# A nanobody against a DnaJ homolog

The target was DnaJ homolog subfamily B member 8-like isoform X2, from lamiids.

Target sequence: MESSRGPPSYYSILGVNAESSDEEIRRAYLKLAMQWHPDKWTKNPTQLGEAKQKFQQIQEAYLVLSDHSKRTMYNAGAYDLDEDNEEIEVGVCLECPDLNY

Starting nanobody, numbered sequentially: QVQLQESGGGSVQAGGSLTLSCAASGYDFSTYNMGWFRQAPGKENEGVAAITKKGGRTTYADSVKGRFTISRDNAKDTVYLRMNSLKPEDTAIYYCASATSRYVYTNLVDYWGQGTQVTVSS

Predicted complex (target, then binder):
Amino acid sequence: MESSRGPPSYYSILGVNAESSDEEIRRAYLKLAMQWHPDKWTKNPTQLGEAKQKFQQIQEAYLVLSDHSKRTMYNAGAYDLDEDNEEIEVGVCLECPDLNY
Amino acid sequence: QVQLQESGGGSVQAGGSLTLSCAASGYDFSTYNMGWFRQAPGKENEGVAAITKKGGRTTYADSVKGRFTISRDNAKDTVYLRMNSLKPEDTAIYYCASATSRYVYTNLVDYWGQGTQVTVSS
Repeated sequence: MESSRGPPSYYSILGVNAESSDEEIRRAYLKLAMQWHPDKWTKNPTQLGEAKQKFQQIQEAYLVLSDHSKRTMYNAGAYDLDEDNEEIEVGVCLECPDLNY
Repeated sequence: QVQLQESGGGSVQAGGSLTLSCAASGYDFSTYNMGWFRQAPGKENEGVAAITKKGGRTTYADSVKGRFTISRDNAKDTVYLRMNSLKPEDTAIYYCASATSRYVYTNLVDYWGQGTQVTVSS
């Protein structure tokens, strides 16, 4: 049984654990991404802001956990999202599912 | 109301230089990482450069390394892109982007600018 002792882990955001396979992580991501995609919440404007925040959390978790190098660094405790001296990346989502259709 | 407004675009001959600015308002600029993206006609969006909240780290697309420099001035709530040795392939609309995530990816950007055109003629 896994527990978090601080900010929610990427594993807990996706509802998986640290021993989950790539396929389990991908399936969990796709389920949550479809559930929280902002397009599904346009009819609920009071909840749209919450959905956008959830969607971004899910996407960042998958970005890290779906990349073996990032996942290894994350598991070793090398990530610190509040530190200005951590590496920064820029790009387009390479493995985002097409949720428009 | 959050606003990101790019300026400094224009037309220049290959080999020339331009500096883009992006002025932010309506939010706490200093708590956001900043990036530049570009989109050429008929092409997909491309990440160009990003800089951390206090400017401690930067990153660049391979296609612009050594030619472009991102910087920021948190006292003026402004991020810059200095572009040297411009090529026709750099022709695009350039957008600044603001994100709390260190992964400044299109799906994780919180605020987008309006865009400024850069045209590089041969």

All structures and binding outcomes were predicted from modelled complexes, not measured.

## CDR3 and its flanks

The first mutant was p.Thr52Ile/p.Tyr103Met. In CDR2, Thr52 had hydrogen-bonded to target Asp84 and touched Ile88. In CDR3, Tyr103 had lain against target Glu60, Leu63, Val64, Lys70 and Glu89 and hydrogen-bonded to Tyr79. The pair lowered predicted affinity sharply against the starting design, which remained the current lead. No reliable complex emerged, and neither substitution could be singled out.

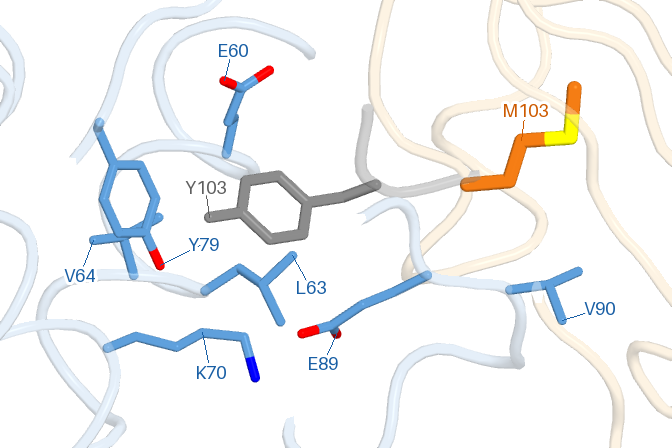
p.Tyr103Met, overlaid on the earlier pose near target Glu60, Leu63 and Tyr79, with the old side chain gray, the new orange and target residues blue. In every panel, a dashed line is a polar contact in that particular model; the text follows the consensus of the predictions, so the two can differ.

In p.Gly56Arg/p.Thr100Leu/p.Arg102Glu, Gly56 had made a backbone hydrogen bond to target Asp84, while Thr100 had no lasting partner. Arg102 had formed a salt bridge with target Glu86 and bonded to the backbone of Glu87 and Glu89. The modelled interaction weakened greatly, and the pose was uncertain. Reversing a charge beside acidic residues may have contributed.

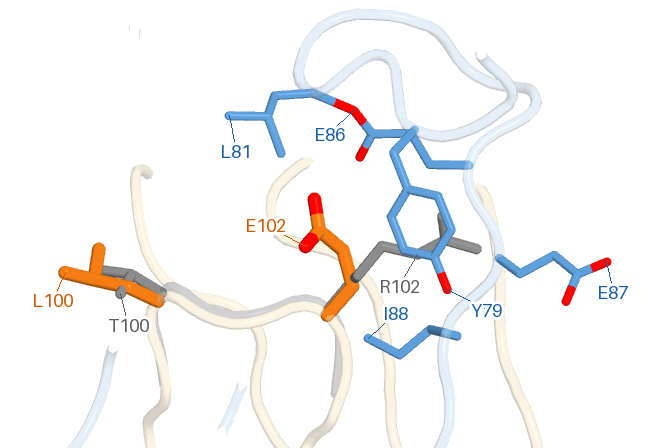
p.Arg102Glu and p.Thr100Leu, with target Glu86, Glu87 and Ile88.

The mutant p.Arg102Glu/p.Tyr103Met replaced both the salt-bridging arginine and the broadly contacting tyrosine. It was expected to bind far less avidly than the current lead. Its position was unresolved, perhaps because neighbouring anchors had changed together.

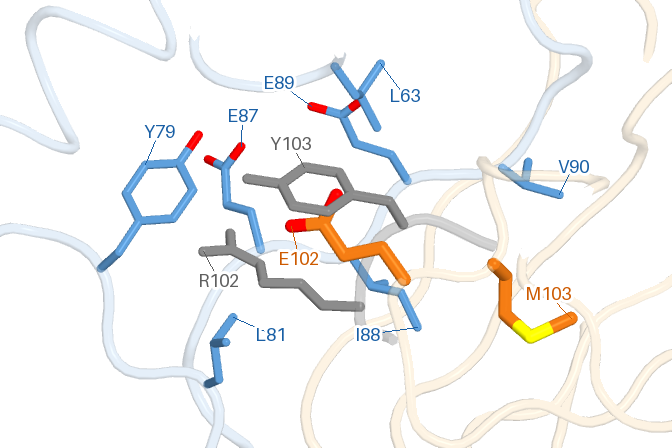
p.Tyr103Met and p.Arg102Glu, overlaid on the earlier pose near target Leu63, Tyr79 and Glu89.

For p.Tyr103Leu/p.Asp110Thr, which altered the same tyrosine and an aspartate hydrogen-bonded to target Gln56, predicted binding was much lower. No dependable pose showed whether the lost ring or the lost carboxylate mattered more.

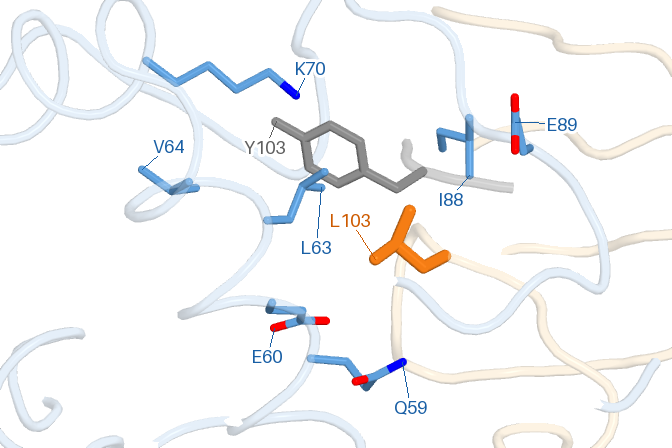
p.Tyr103Leu, with target Glu60, Leu63 and Val64.

When p.Tyr103Met alone removed the ring beside target Leu63 and Val64, the computed complex was much weaker. It lacked a settled arrangement. In this background, a flexible thioether apparently could not replace the ring and its hydroxyl bond to target Tyr79.

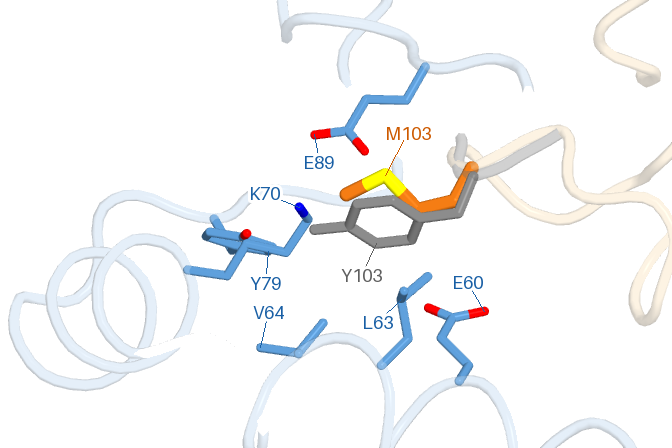
p.Tyr103Met, overlaid on the earlier pose near target Leu63, Val64 and Tyr79.

The substitution p.Tyr103Gln offered an amide to the same partners. It lowered predicted affinity plainly, though less severely. The pose was again doubtful, so the milder loss went unexplained.

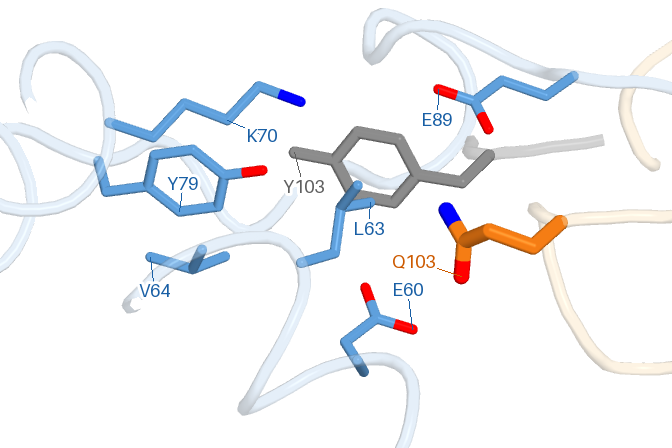
p.Tyr103Gln, with target Glu60, Lys70 and Tyr79.

Next, p.Tyr105Asn replaced a ring that had spanned target Leu63 and Glu89 through Val92, hydrogen-bonding to Glu89. This greatly weakened the modelled interaction and left no trustworthy pose. Asparagine was probably too short to bridge the target's helix and strand.

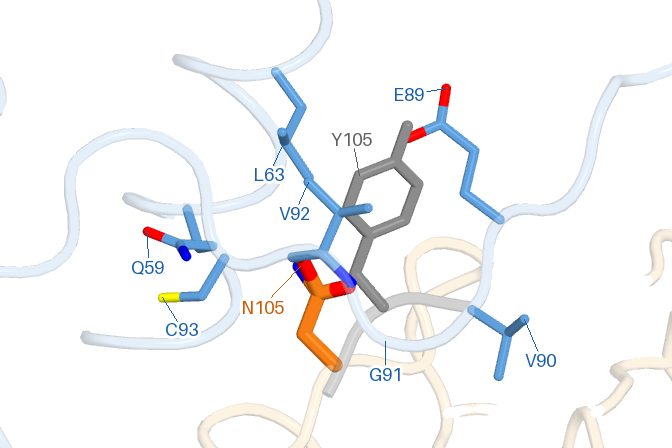
p.Tyr105Asn, with target Leu63, Glu89 and Val92.

## The acidic stretch and the adjoining strand

The mutant p.Thr52Ile changed only the threonine that had bonded to target Asp84 and touched Ile88. It was predicted to bind more avidly and became the current lead. Ile52 rested against target Glu86, while binder Lys53 and Lys54 lost their backbone bonds to Asp84. The larger nonpolar side chain may have fitted the glutamate's hydrocarbon portion well enough to offset those losses.

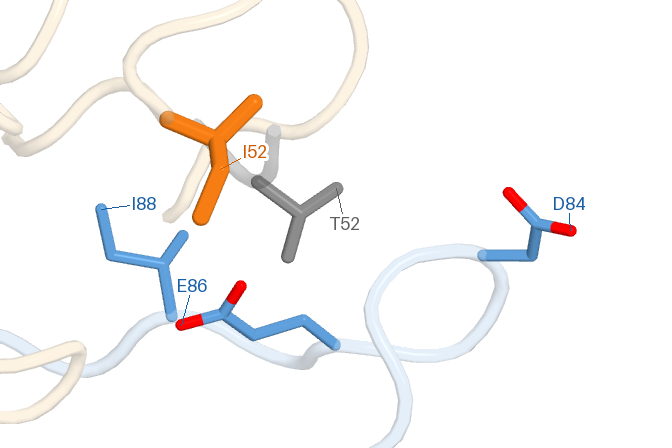
p.Thr52Ile, with target Asp84, Glu86 and Ile88.

On that lead came p.Ala50Gly/p.Arg57Lys/p.Tyr105Leu. Ala50 had touched target Ile88 and Val90, and Arg57 had bonded to the backbone of target Asn85. Tyr105 had covered the strand, now hydrogen-bonding to target Lys70 as well as Glu89. Predicted binding was far lower, without a credible pose. Every substitution shrank a contacting side chain, so the cost could have been shared.

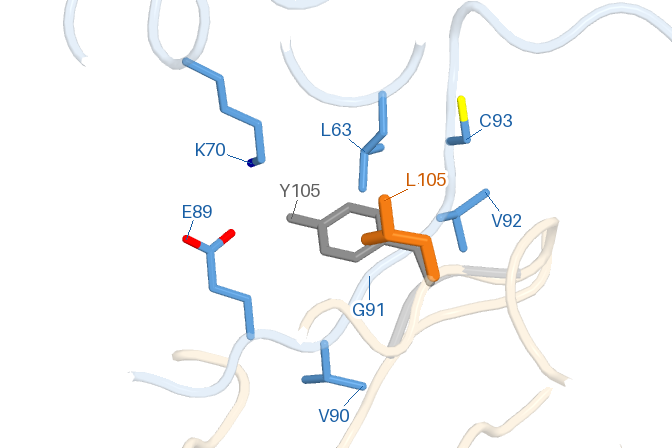
p.Tyr105Leu, overlaid on the earlier pose near target Leu63, Lys70 and Glu89.

Next was p.Thr100Leu/p.Arg102Glu/p.Tyr103Met. In the current lead, Thr100 hydrogen-bonded to target Gln56, Arg102 touched target Glu86 without a salt bridge, and Tyr103 still bonded to target Tyr79. With these substitutions the computed complex was tighter, and all were carried forward.

Leu100 only grazed target Gln56, and Glu102 kept just the backbone bond to target Glu89. Met103 lay against target Glu60, Leu63, Val64 and, newly, Leu81, while binder Arg57 lost its bond to Asn85. Methionine may have suited this partly hydrophobic pocket, and arginine may have become dispensable once its salt bridge was gone. Each substitution had appeared in a losing mutant, so context evidently mattered, although none could be credited alone.

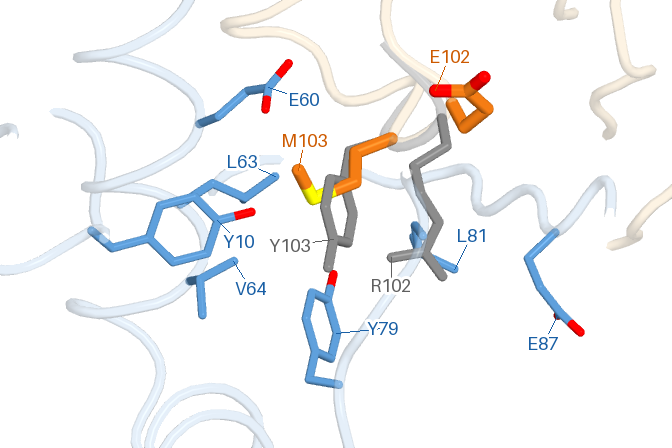
p.Tyr103Met and p.Arg102Glu, with target Leu63, Val64, Tyr79 and Leu81.

## The far end of CDR3

The substitution p.Val109Ile enlarged a residue with no persistent target contact. It lowered predicted affinity steeply, leaving the pose uncertain. Contacts did not explain this, though the extra carbon might have disturbed the loop's shape.

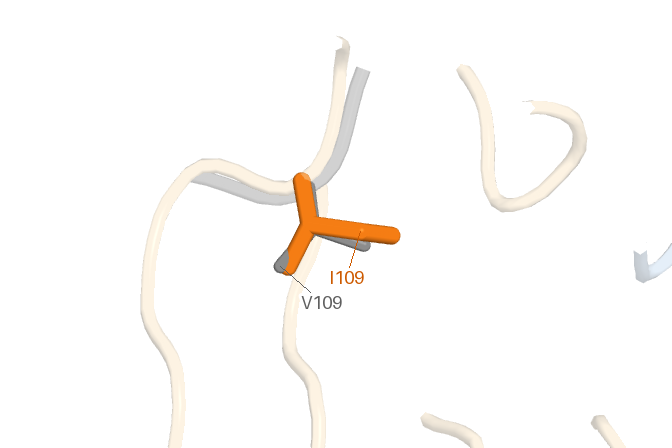
p.Val109Ile, overlaid on the earlier pose, with no target residue close enough to draw.

With p.Tyr105Ile, the binder gave up the ring that covered target Leu63 and the strand and bonded to Lys70 and Glu89. The modelled interaction weakened greatly, and no firm pose was found. Together with the asparagine result, this suggested that neither polarity nor hydrophobicity sufficed without tyrosine's reach.

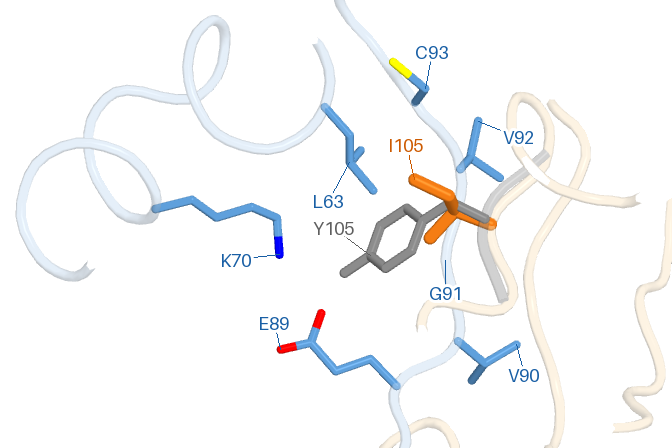
p.Tyr105Ile, overlaid on the earlier pose near target Lys70, Glu89 and Val92.

The mutant p.Tyr105Asp/p.Leu108Phe changed that ring along with a leucine seated against target Gln56, Gln59 and Glu60. It was expected to bind far less avidly than the current lead and could not be placed reliably. Losing tyrosine could have been enough, so phenylalanine's effect remained unknown.

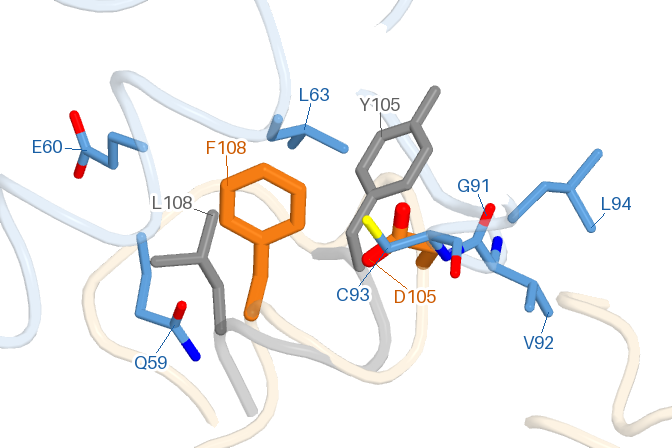
p.Tyr105Asp and p.Leu108Phe, overlaid on the earlier pose near target Gln59, Leu63 and Val92.

## CDR2 and the edges of the site

For the reversion p.Ile52Thr, which removed the isoleucine resting on target Glu86, predicted binding was lower. Thr52 touched target Ile88 without regaining its Asp84 bond, and binder Glu102 came near the like-charged target Glu83. Isoleucine had now been preferred in two backgrounds, plausibly for its nonpolar bulk, and it stayed.

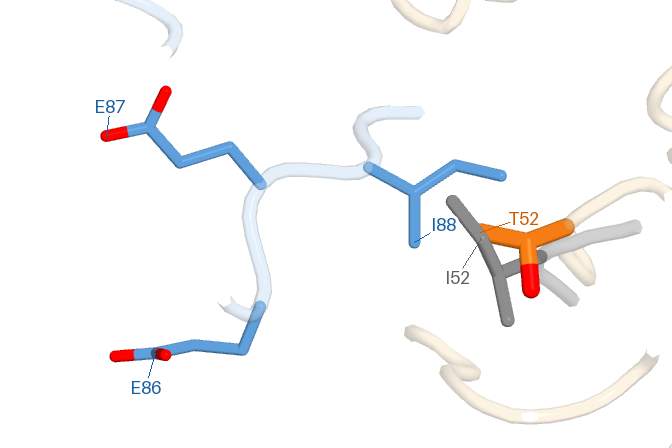
p.Ile52Thr, with target Glu86, Glu87 and Ile88.

The mutant p.Asn33Val/p.Arg57Asn/p.Ser101Gln involved all three CDRs. Asn33 had touched target Ile88, Arg57 now formed a salt bridge with target Glu87, and Ser101 hydrogen-bonded to target Glu60. With these substitutions the computed complex was much weaker and its geometry uncertain. The lost charge or crowding at position 101 could have contributed.

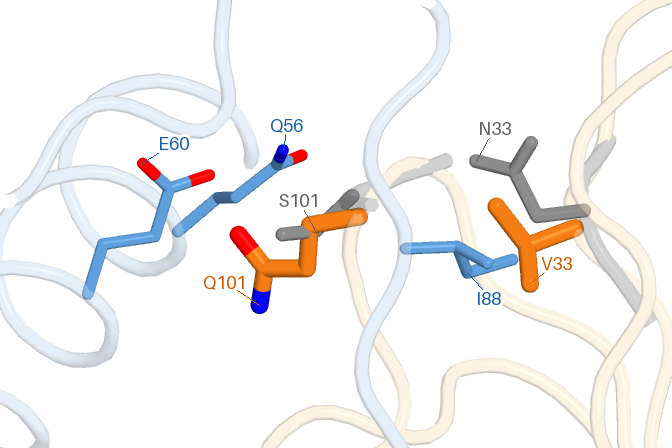
p.Ser101Gln and p.Asn33Val, overlaid on the earlier pose near target Gln56, Glu60 and Ile88.

Neither residue replaced in p.Gly56Arg/p.Val109Ile held a lasting target contact in the current lead. The pair cut predicted affinity sharply and gave no dependable pose. Ile109 alone had also done so, leaving no separate verdict on Arg56.

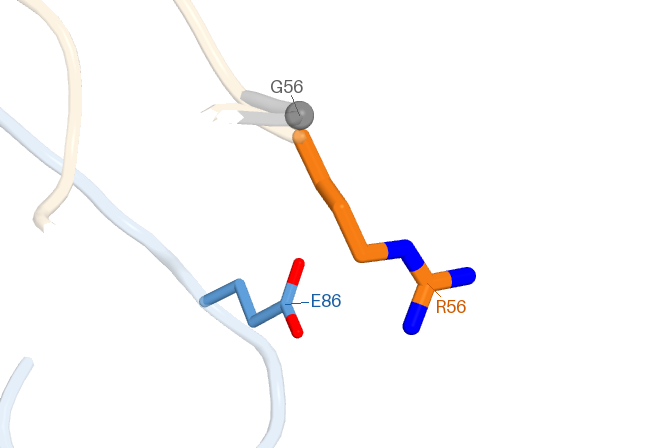
p.Gly56Arg, overlaid on the earlier pose near target Glu86.

In p.Ala50Asn/p.Ser101Arg/p.Asn107Arg, Ala50 had touched target Ile88 and Val90, and Ser101 had bonded to target Glu60. Asn107 had hydrogen-bonded to target Gln59 and lain against Cys93 and Cys96. The modelled interaction weakened greatly, with no convincing pose. Larger side chains may have overfilled these sites.

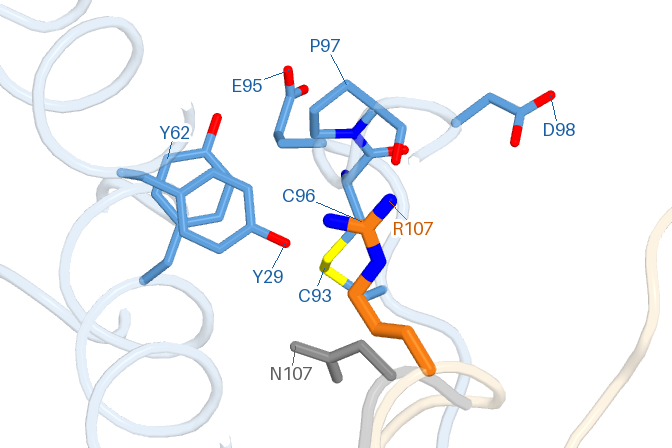
p.Asn107Arg, overlaid on the earlier pose near target Tyr62, Cys93 and Cys96.

The mutant p.Ala99Ser/p.Leu100Arg changed an alanine with no regular target partner and a leucine that brushed target Gln56. It was predicted to bind more avidly and became the current lead. Ser99 made no lasting contact and Arg100 merely skimmed target Gln56, so contacts did not explain the gain. Polar residues may have suited these peripheral positions, or the positive charge the acidic surface.

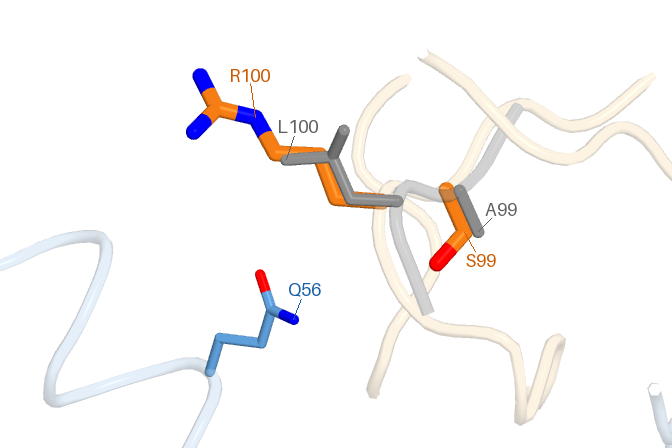
p.Leu100Arg and p.Ala99Ser, with target Gln56.

## The whole interface

The best design carried p.Thr52Ile/p.Ala99Ser/p.Leu100Arg from the later comparisons' changes at those sites, together with p.Arg102Glu/p.Tyr103Met, so that Arg100 stood in place of the original threonine. Its interface was confidently modelled, and its predicted binding far exceeded that of the starting design.

Final sequence: QVQLQESGGGSVQAGGSLTLSCAASGYDFSTYNMGWFRQAPGKENEGVAAIIKKGGRTTYADSVKGRFTISRDNAKDTVYLRMNSLKPEDTAIYYCASSRSEMVYTNLVDYWGQGTQVTVSS

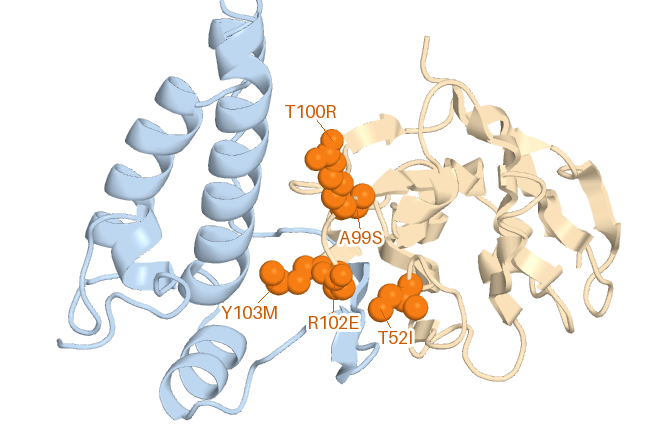
The final complex, with the target pale blue, the binder pale orange and side chains differing from the start as orange spheres.

The predictions favored a CDR3 that paired with the target's strand while reaching across to its helix. Binder Glu102, Val104 and Thr106 made backbone bonds to target Glu89 and Gly91. Binder Asn33, Phe37, Ala50, Thr59 and Val104 surrounded target Ile88 and Val90. Along the helix, the small hydroxyl side chain of binder Ser101 met target Glu60, and binder Asn107 and Leu108 flanked target Gln59. Most of these residues were retained without being tested singly.

The clearest predicted preferences were for tyrosine at binder position 105 and isoleucine over threonine at 52. Position 103 favored tyrosine in the starting background and accepted methionine only alongside Ile52 and changes at 100 and 102. Near the target's acidic stretch, binder Lys53 formed a salt bridge with Glu83, yet binder Glu102 was tolerated close to that same residue, so charge matching was no strict rule.

The models argued against smaller, nonaromatic side chains at 105, isoleucine at 109 and, less certainly, bulkier residues at 101. They also cautioned against judging a substitution in just one background.